Fitting a helical minibinder to a bacterial cyclase domain

How do you cover a surface where exposed hydrophobic side chains sit among charged groups and open stretches of backbone? A binder has to bury the greasy parts while replacing the hydrogen bonds that the polar parts make with water. That is the problem at this site on a bacterial adenylate/guanylate cyclase domain-containing protein.

Target sequence: MSVRGLAAPGGAGRETTGAGAIAFTDIVGFTELTELHGDDAALALVDRQTSLTREVLPPASRIVKEIGDGLLLWFDDPVDALCTALTVQEHLAESALGDELPLWVRIGVHWGAPKRRGDDLIGHDVNLASRVTGLAGPGEVLCTGAVVDALGGAAAVAGVRIEFVGATYVKGLAAPVPVHAVTRSSTP

Starting binder, 65 residues: MEEEEERNLEPYVKYRKEEEELVLKFYKKVAETKGSDDPKAIIKEFRKNFQESLKELRREYRRER

Here is the predicted structure of the unmutated complex.
């Protein structure tokens, strides 16, 4: 019988909940883009997405892995997750004025406690983040109700606007998952 | 109670599909200009018009919700 109390696994504080933001990015129209413009152009866009994302990631976050034309990201803070996602979208919109082929991505964010397998993340919460990402339109950031709950009052301080857009059913869950659109509150 | 809190995503999915069709039309237009005299200028102008069309589509669906 253990006499001393329960210690959080891993590092104190960071691991007490095991929770964090799981985000995916995905290139809109990637198959058509590849067929119309060729593999080299498509790979350049994937590399541009990765390079831009790496430049704006906060210190306590990471690119977990590259998945086809998109990225899996981890953040330990919901404000960091949403603000980084919005910054990526803003920078992509600005770069669309250049000579390079424009890049539109969809981004989805969920808050949960995935299992870790080495550097990778696995489990239901990862699958949910992926599904929410598939619902986003070009240039959009969507998040689940779990992210909104994790934000609490911080959305106003962070300057983000959260708008409920509906709920989706996910295999294995009895209740539908609320989905919200995320924008900067300073620009209507 | 649950029915009132649950919002059907079908209108949102329709909106998203229309936006994706605009992106596909854009990539097709860019491919069509590869042999033109000044494809960069054509693409730059079409890109601007495309972004405005995307914003208008989003305004339209907000008004109809």
């Amino acid at each position: 019988m253990s006499v001393r109390g329960l210690a959080a696994p891993g590092g104190a504080g960071r691991e007490t909940t095991g929770a964090g933001a799981i985000a995916f990015t995905d290139i809109v129209g990637f198959t058509e883009l590849t067929e119309l413009h060729g593999d080299d152009a498509a790979l350049a866009l994937v590399d541009r997405q990765t390079s831009l994302t790496r430049e704006v990631l906060p210190p306590a976050s990471r690119i977990v892995k590259e998945i086809g034309d998109g990225l899996l990201l981890w953040f330990d803070d919901p404000v960091d997750a949403l603000c980084t996602a919005l910054t990526v979208q803003e920078h992509l919109a600005e770069s669309a004025l250049g000579d390079e082929l424009p890049l539109w991505v969809r981004i989805g964010v969920h808050w949960g406690a995935p299992k870790r397998r080495g550097d990778d993340l696995i489990g239901h919460d990862v699958n949910l983040a992926s599904r929410v990402t598939g619902l986003a339109g070009p240039g959009e950031v969507l998040c689940t109700g779990a992210v909104v709950d994790a934000l609490g009052g911080a959305a106003a301080v962070a300057g983000v606007r959260i708008e409920f857009v509906g709920a989706t059913y996910v295999k294995g869950l009895a209740a539908p998952v609320p989905v919200h659109a995320v924008t900067r509150s300073s620009t209507p | 109670m649950e029915e009132e809190e649950e919002r059907n995503l079908e209108p949102y999915v329709k909106y998203r599909k229309e936006e994706e069709e605009l992106v596909l039309k854009f990539y097709k237009k860019v491919a069509e200009t590869k042999g033109s005299d000044d494809p960069k200028a054509i693409i730059k102008e079409f890109r601007k018009n495309f972004q405005e069309s995307l914003k208008e589509l989003r305004r339209e669906y907000r008004r109809e919700r």

Nothing here is measured in a lab: the structures are predicted, and each effect is judged from the computed interface. Every design makes its replacements on the running best, initially the starting binder. Residues belong to the binder unless marked as the target's.

1. The first design changes arginine 7 to alanine and leucine 24 to isoleucine. Arg7, in helix 1, hydrogen-bonds to the backbone of target Phe164 and Ala167, while Leu24, in helix 2, rests on target Glu32. The pair is favored by the calculation and becomes the running best. Ile24 keeps its contact, but Ala7 has no steady partner and Glu6 lets go of target Tyr169. New packing by Tyr12 and Arg65 on target glutamates may compensate, though the contacts offer no clear explanation.

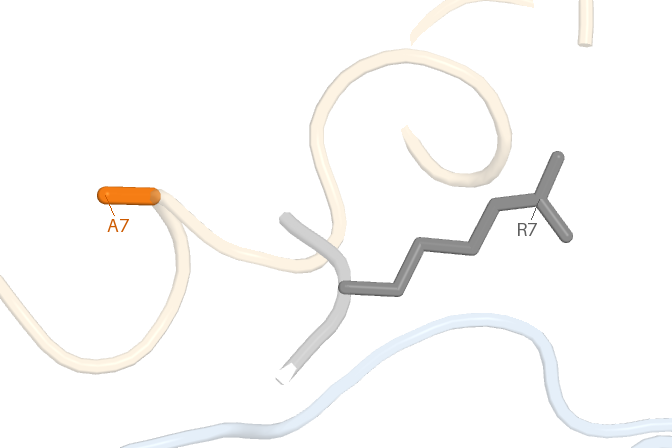
Arginine 7 to alanine, with the old binder overlaid on the new pose, the old side chain gray and the new orange; target residues, blue in close-ups, are too distant to appear. Only one of the repeated predictions is pictured each time, with dashes for its possible hydrogen bonds; only those that persist from model to model count as bonds in the text.

2. Next come asparagine 8 to aspartate and lysine 34 to arginine, at loop positions that only graze target Val165 to Ala167 and target Leu36 and His37, respectively. Predicted affinity is essentially unchanged, so neither is kept. Arg34 gains a hydrogen bond to the backbone of target Leu36 while Arg16 loses one to target Gly134, possibly an even trade.

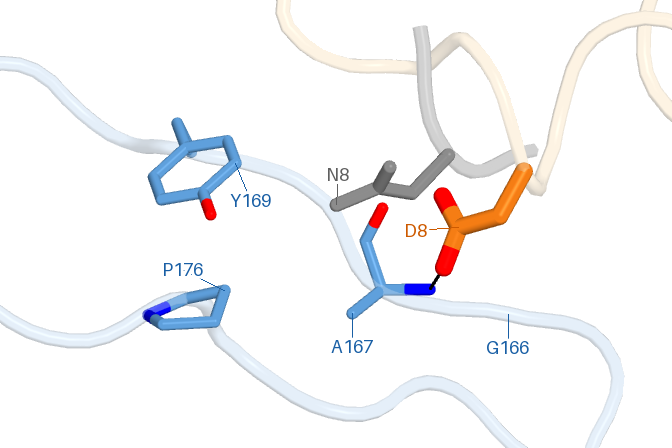
Asparagine 8 to aspartate, near target Gly166, Ala167, Tyr169 and Pro176.

3. This design combines glutamate 4 to leucine, arginine 16 to phenylalanine and phenylalanine 50 to isoleucine. Glu4 brushes target Tyr169, Arg16 in helix 2 bonds to the backbone of target Gly134 and Leu135, and Phe50 in helix 3 lies against target Trp104. The set is expected to reduce affinity and is dropped. Leu4 adds packing and Ile50 retains its partner, but Phe16 cannot supply arginine's hydrogen bonds, and Arg65 loses its salt bridge to target Glu163. These polar losses may outweigh the extra burial.

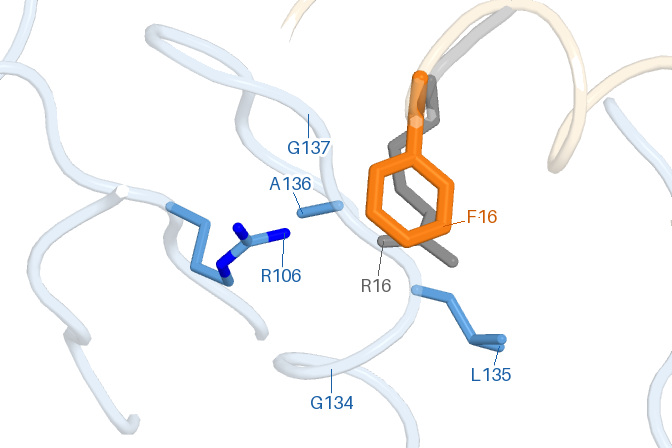
Arginine 16 to phenylalanine, with target Arg106 and Gly134 to Gly137.

4. The replacements are glutamate 6 to phenylalanine, leucine 9 to methionine and arginine 47 to tyrosine. Glu6 has no steady partner, Leu9 covers target Leu135 and Val165 to Thr168, and Arg47 in helix 3 bonds to the backbone of target Ala96 and Glu100. The calculation favors the combination, and all three carry forward. Met9 reaches target Val179, Tyr47 lies against target Ala96, Pro102 and Trp104, and Phe6 remains unengaged. Arg16 also forms a salt bridge with target Glu140. Better hydrophobic coverage is a plausible cause, but no single replacement can take the credit.

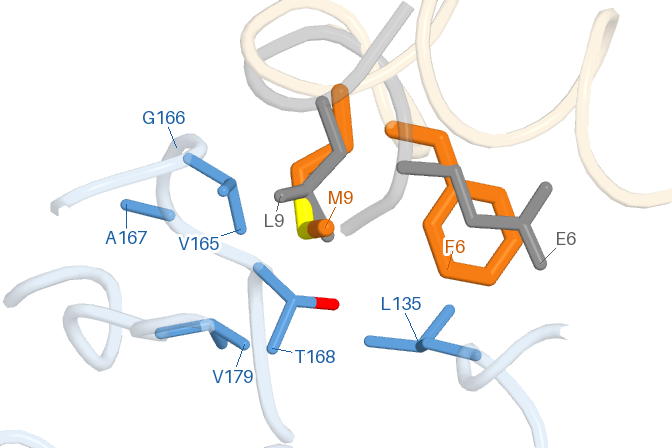
Leucine 9 to methionine and glutamate 6 to phenylalanine, with target Leu135, Val165 to Thr168 and Val179.

5. Here phenylalanine 6 goes to leucine, glutamate 19 to tyrosine and isoleucine 24 to valine. Phe6 is unengaged, Glu19 touches target Pro138, and Ile24 touches target Glu32. The calculation is indifferent, and the running best stands. Tyr19 bonds to the backbone of target Pro138 as Arg58 releases it, and Tyr15 engages target Glu140 as Arg16 loses its salt bridge there. The exchanges appear to cancel.

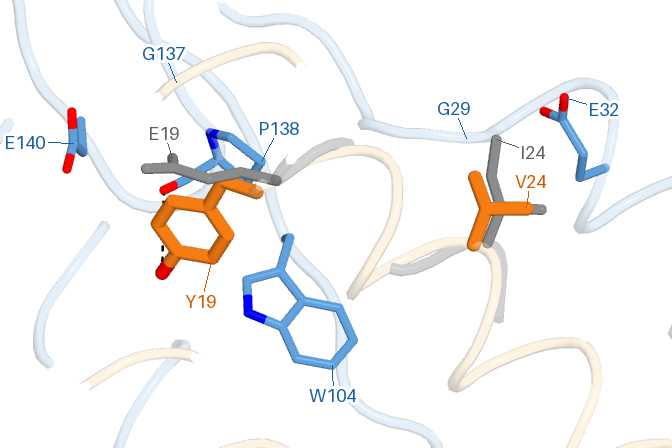
Glutamate 19 to tyrosine and isoleucine 24 to valine, around target Glu32, Trp104, Pro138 and Glu140.

6. Asparagine 8 to aspartate returns, now with alanine 31 to lysine. Asn8 skims the target strand around Gly166, and Ala31 in helix 2 sits against target Leu36. This design is disfavored by the calculation and set aside, even though Lys31 adds a hydrogen bond to that leucine's backbone. Since Asp8 is tolerated in design 2, suspicion falls on the long, charged lysine.

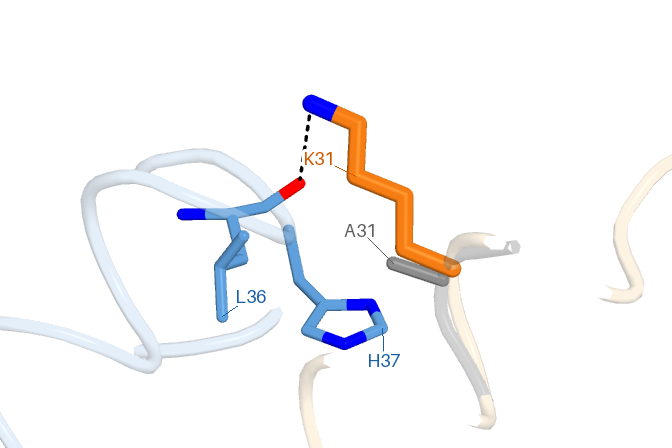
Alanine 31 to lysine, beside target Leu36 and His37.

7. Tyrosine 27 to serine is paired with tyrosine 47 to isoleucine. Tyr27, in helix 2, nestles among target Leu33, Leu101 and Trp104 and bonds to the backbone of target Pro102. Tyr47 covers target Ala96, Pro102 and Trp104. The pair is expected to reduce affinity sharply and is discarded. Ser27 only bonds to target His37, and Ile47 hardly reaches the surface. Removing both rings probably leaves this hydrophobic patch poorly covered.

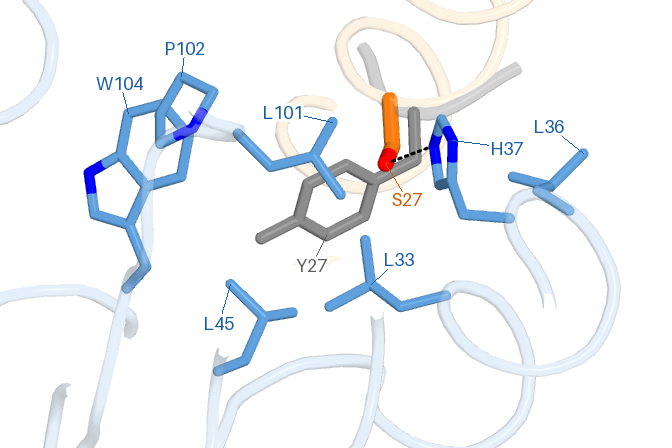
Tyrosine 27 to serine, among target Leu33, His37, Leu101, Pro102 and Trp104.

8. Both replacements lie in helix 2: arginine 16 to histidine and phenylalanine 26 to tyrosine. Arg16 pairs with target Glu140, and Phe26 contacts target Pro102 and Trp104. The calculation disfavors the result, so it is not kept. His16 touches target Ala136 and Gly137 without the salt bridge, while Tyr26 keeps the same partners. Design 5 loses that bridge at no net cost, so arginine's reach or the added hydroxyl at position 26 may also matter.

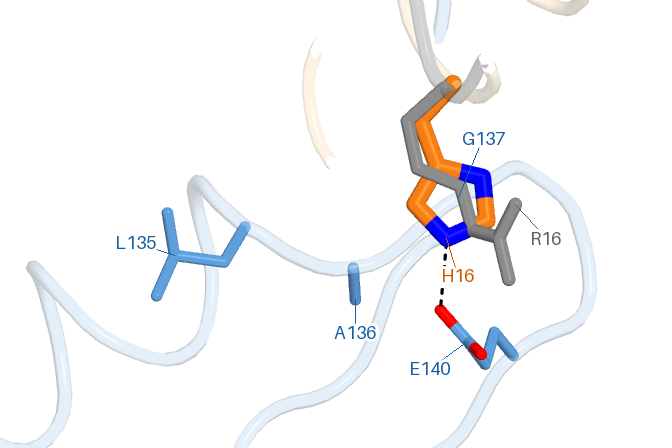
Arginine 16 to histidine, with target Leu135, Ala136, Gly137 and Glu140.

9. This design takes phenylalanine 50 to histidine and arginine 65 to lysine. Phe50 touches target Trp104, and the terminal Arg65 pairs with target Glu163 and bonds to the backbone of target Phe164. Expected affinity stays about level, leaving the running best in place. His50 still meets the tryptophan and Lys65 keeps the salt bridge without the backbone bond, suggesting that positive charge suffices at the terminus.

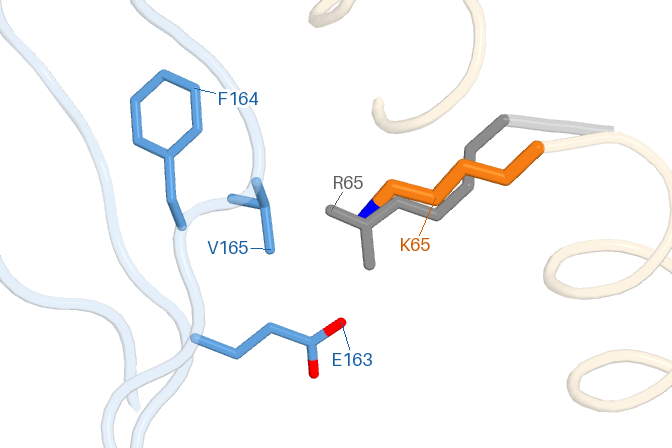
Arginine 65 to lysine, next to target Glu163, Phe164 and Val165.

10. Phenylalanine 26 to leucine comes with arginine 62 to histidine. Phe26 lies on target Pro102 and Trp104, and Arg62 in helix 3 forms a salt bridge with target Glu163. The change is expected to reduce affinity and is dropped. His62 makes a hydrogen bond in place of the bridge. Leu26 keeps its partners, but Tyr27 slips off target Trp104 and Tyr47 off target Pro102. Either lost charge or disturbed packing could be responsible.

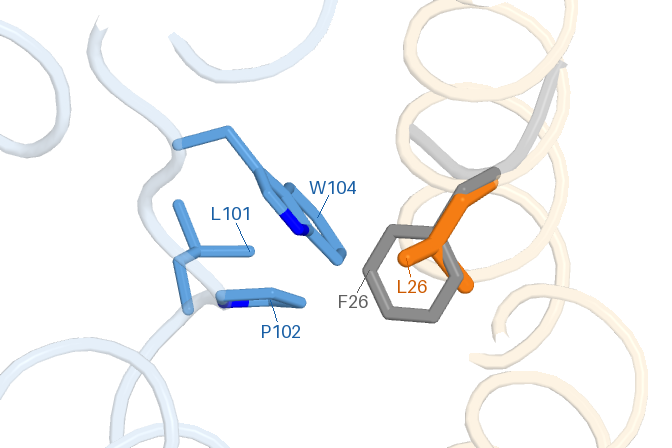
Phenylalanine 26 to leucine, with target Leu101, Pro102 and Trp104.

11. Glutamate 20 to leucine now accompanies phenylalanine 26 to tyrosine. Glu20, in helix 2, touches target Val28 and pairs with target Arg106, while Phe26 covers target Pro102 and Trp104. The calculation strongly disfavors this design, and the running best stays. Leu20 loses the salt bridge and makes only glancing contact. Tyr26 holds its partners, though Tyr47 leaves target Pro102. Design 8 also carries Tyr26 and suffers less, which points to Glu20 as important.

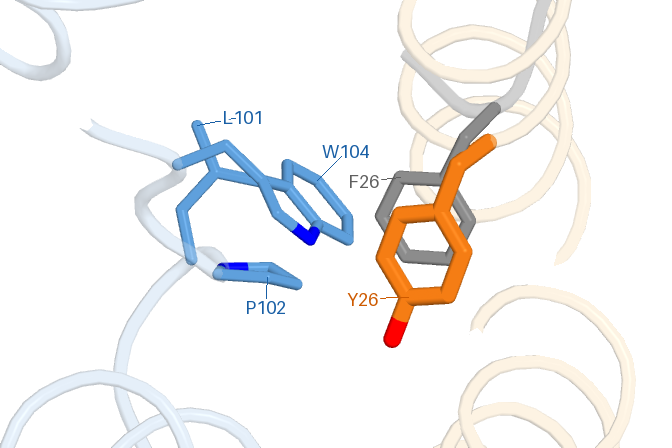
Phenylalanine 26 to tyrosine, with target Leu101, Pro102 and Trp104.

12. The next pair is valine 13 to tyrosine and tyrosine 27 to threonine. Val13 just brushes target Leu135, and Tyr27 sits among target Leu33, Leu101 and Trp104. Affinity is expected to fall steeply, and neither is retained. Tyr13 finds no steady partner. Thr27 touches target Leu33 and Leu36 but no longer reaches the target loop from Leu101 to Trp104. As in design 7, a short side chain seems unable to span the gap.

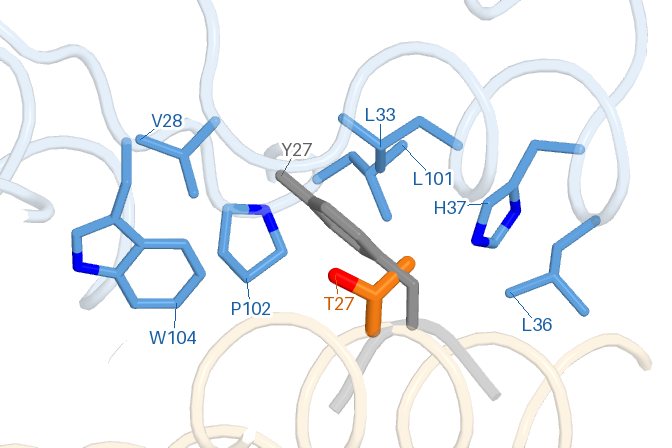
Tyrosine 27 to threonine, among target Leu33, Leu36, Leu101, Pro102 and Trp104.

13. Glutamate 19 to aspartate and alanine 31 to glutamate alter residues that rest on target Pro138 and Leu36, respectively. The design is heavily disfavored by the calculation and discarded. Asp19 keeps its contact, Glu31 only grazes target Leu36 and His37, and Arg16 loses its salt bridge. Together with design 6, this suggests that position 31 dislikes long side chains of either charge, although Asp19 may contribute.

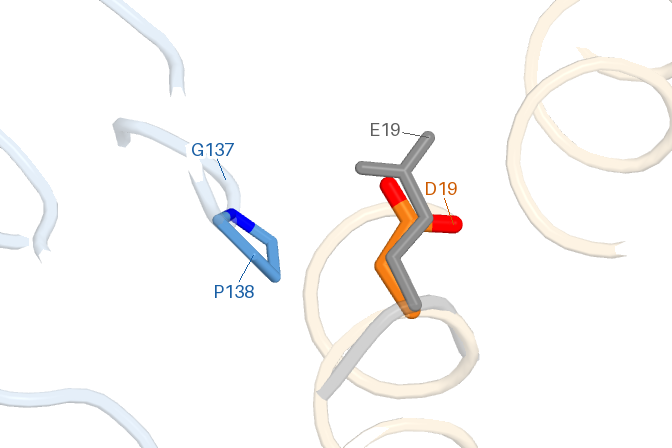
Glutamate 19 to aspartate, beside target Gly137 and Pro138.

14. Three neighbors in helix 2 change: glutamate 19 to asparagine, glutamate 20 to glutamine and valine 23 to methionine. Together the originals cover target Val28, Trp104 and Pro138, with Glu20 paired to target Arg106. The set is expected to reduce affinity and is not adopted. Packing largely survives, but neutral Gln20 cannot form the salt bridge, and Tyr15 displaces Tyr12 as a hydrogen-bond partner of target Glu140. The missing charge is a likely factor, consistent with design 11.

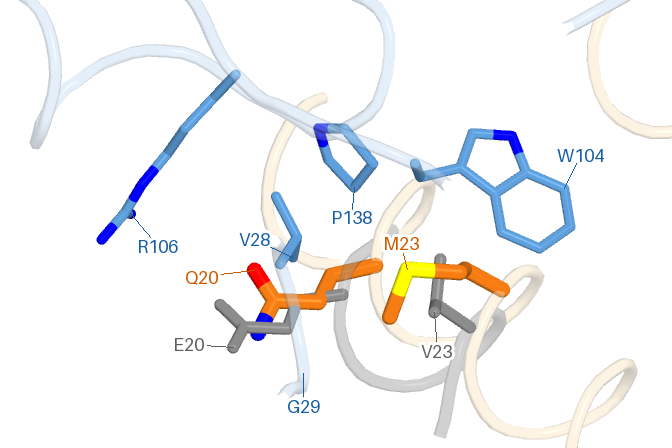
Valine 23 to methionine and glutamate 20 to glutamine, with target Val28, Trp104, Arg106 and Pro138.

15. Phenylalanine 50 to valine joins glutamate 64 to serine, both in helix 3. Phe50 touches target Trp104, and Glu64 has no steady partner. The pair is expected to enhance affinity and is kept. Val50 still meets the tryptophan, Gln51 now packs against it and hydrogen-bonds to it, and Leu54 reaches target Pro138. A smaller residue may let the helix settle closer, though isoleucine and histidine bring no gain in their own combinations. Ser64 makes no steady contact but cannot be ruled out.

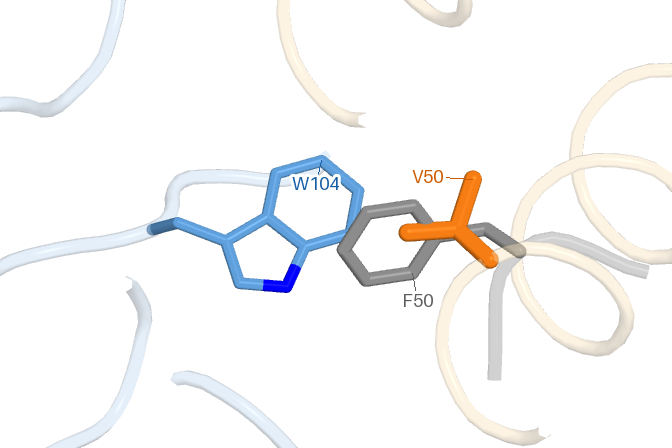
Phenylalanine 50 to valine, against target Trp104.

Design 15 is the best overall, and the calculation strongly favors it over the start. It carries Phe6, Ala7, Met9, Ile24, Tyr47, Val50 and Ser64.

Final sequence: MEEEEFANMEPYVKYRKEEEELVIKFYKKVAETKGSDDPKAIIKEFYKNVQESLKELRREYRRSR

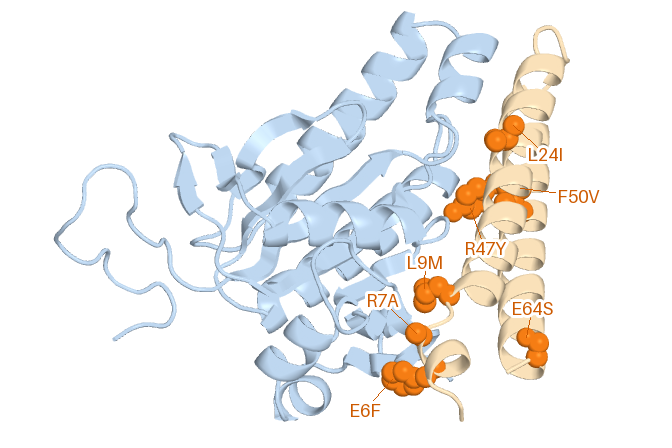
The final complex, with the target pale blue, the binder pale orange and side chains that differ from the start as orange spheres.

Because the replacements come in groups, preferences at single positions remain inferences. The predictions favor a hydrophobic cluster around target Pro102 and Trp104: phenylalanine at binder position 26, tyrosines at 27 and 47, and compact valines at 23 and 50. Tyr27 has particularly good support, with a ring that spans the patch and a hydroxyl that can bond to backbone. Farther along, methionine at 9 suits the target strands around Ala167 and Val179.

Around that packing, the predictions favor complementary charges: glutamate at 20 for target Arg106, arginine at 16 near target Glu140, and arginine at 62 plus either arginine or lysine at 65 for target Glu163. They argue against shortening Tyr27, neutralizing Glu20, exchanging Phe26 for leucine or tyrosine, putting a ring in place of Arg16, or placing a long charged side chain at 31.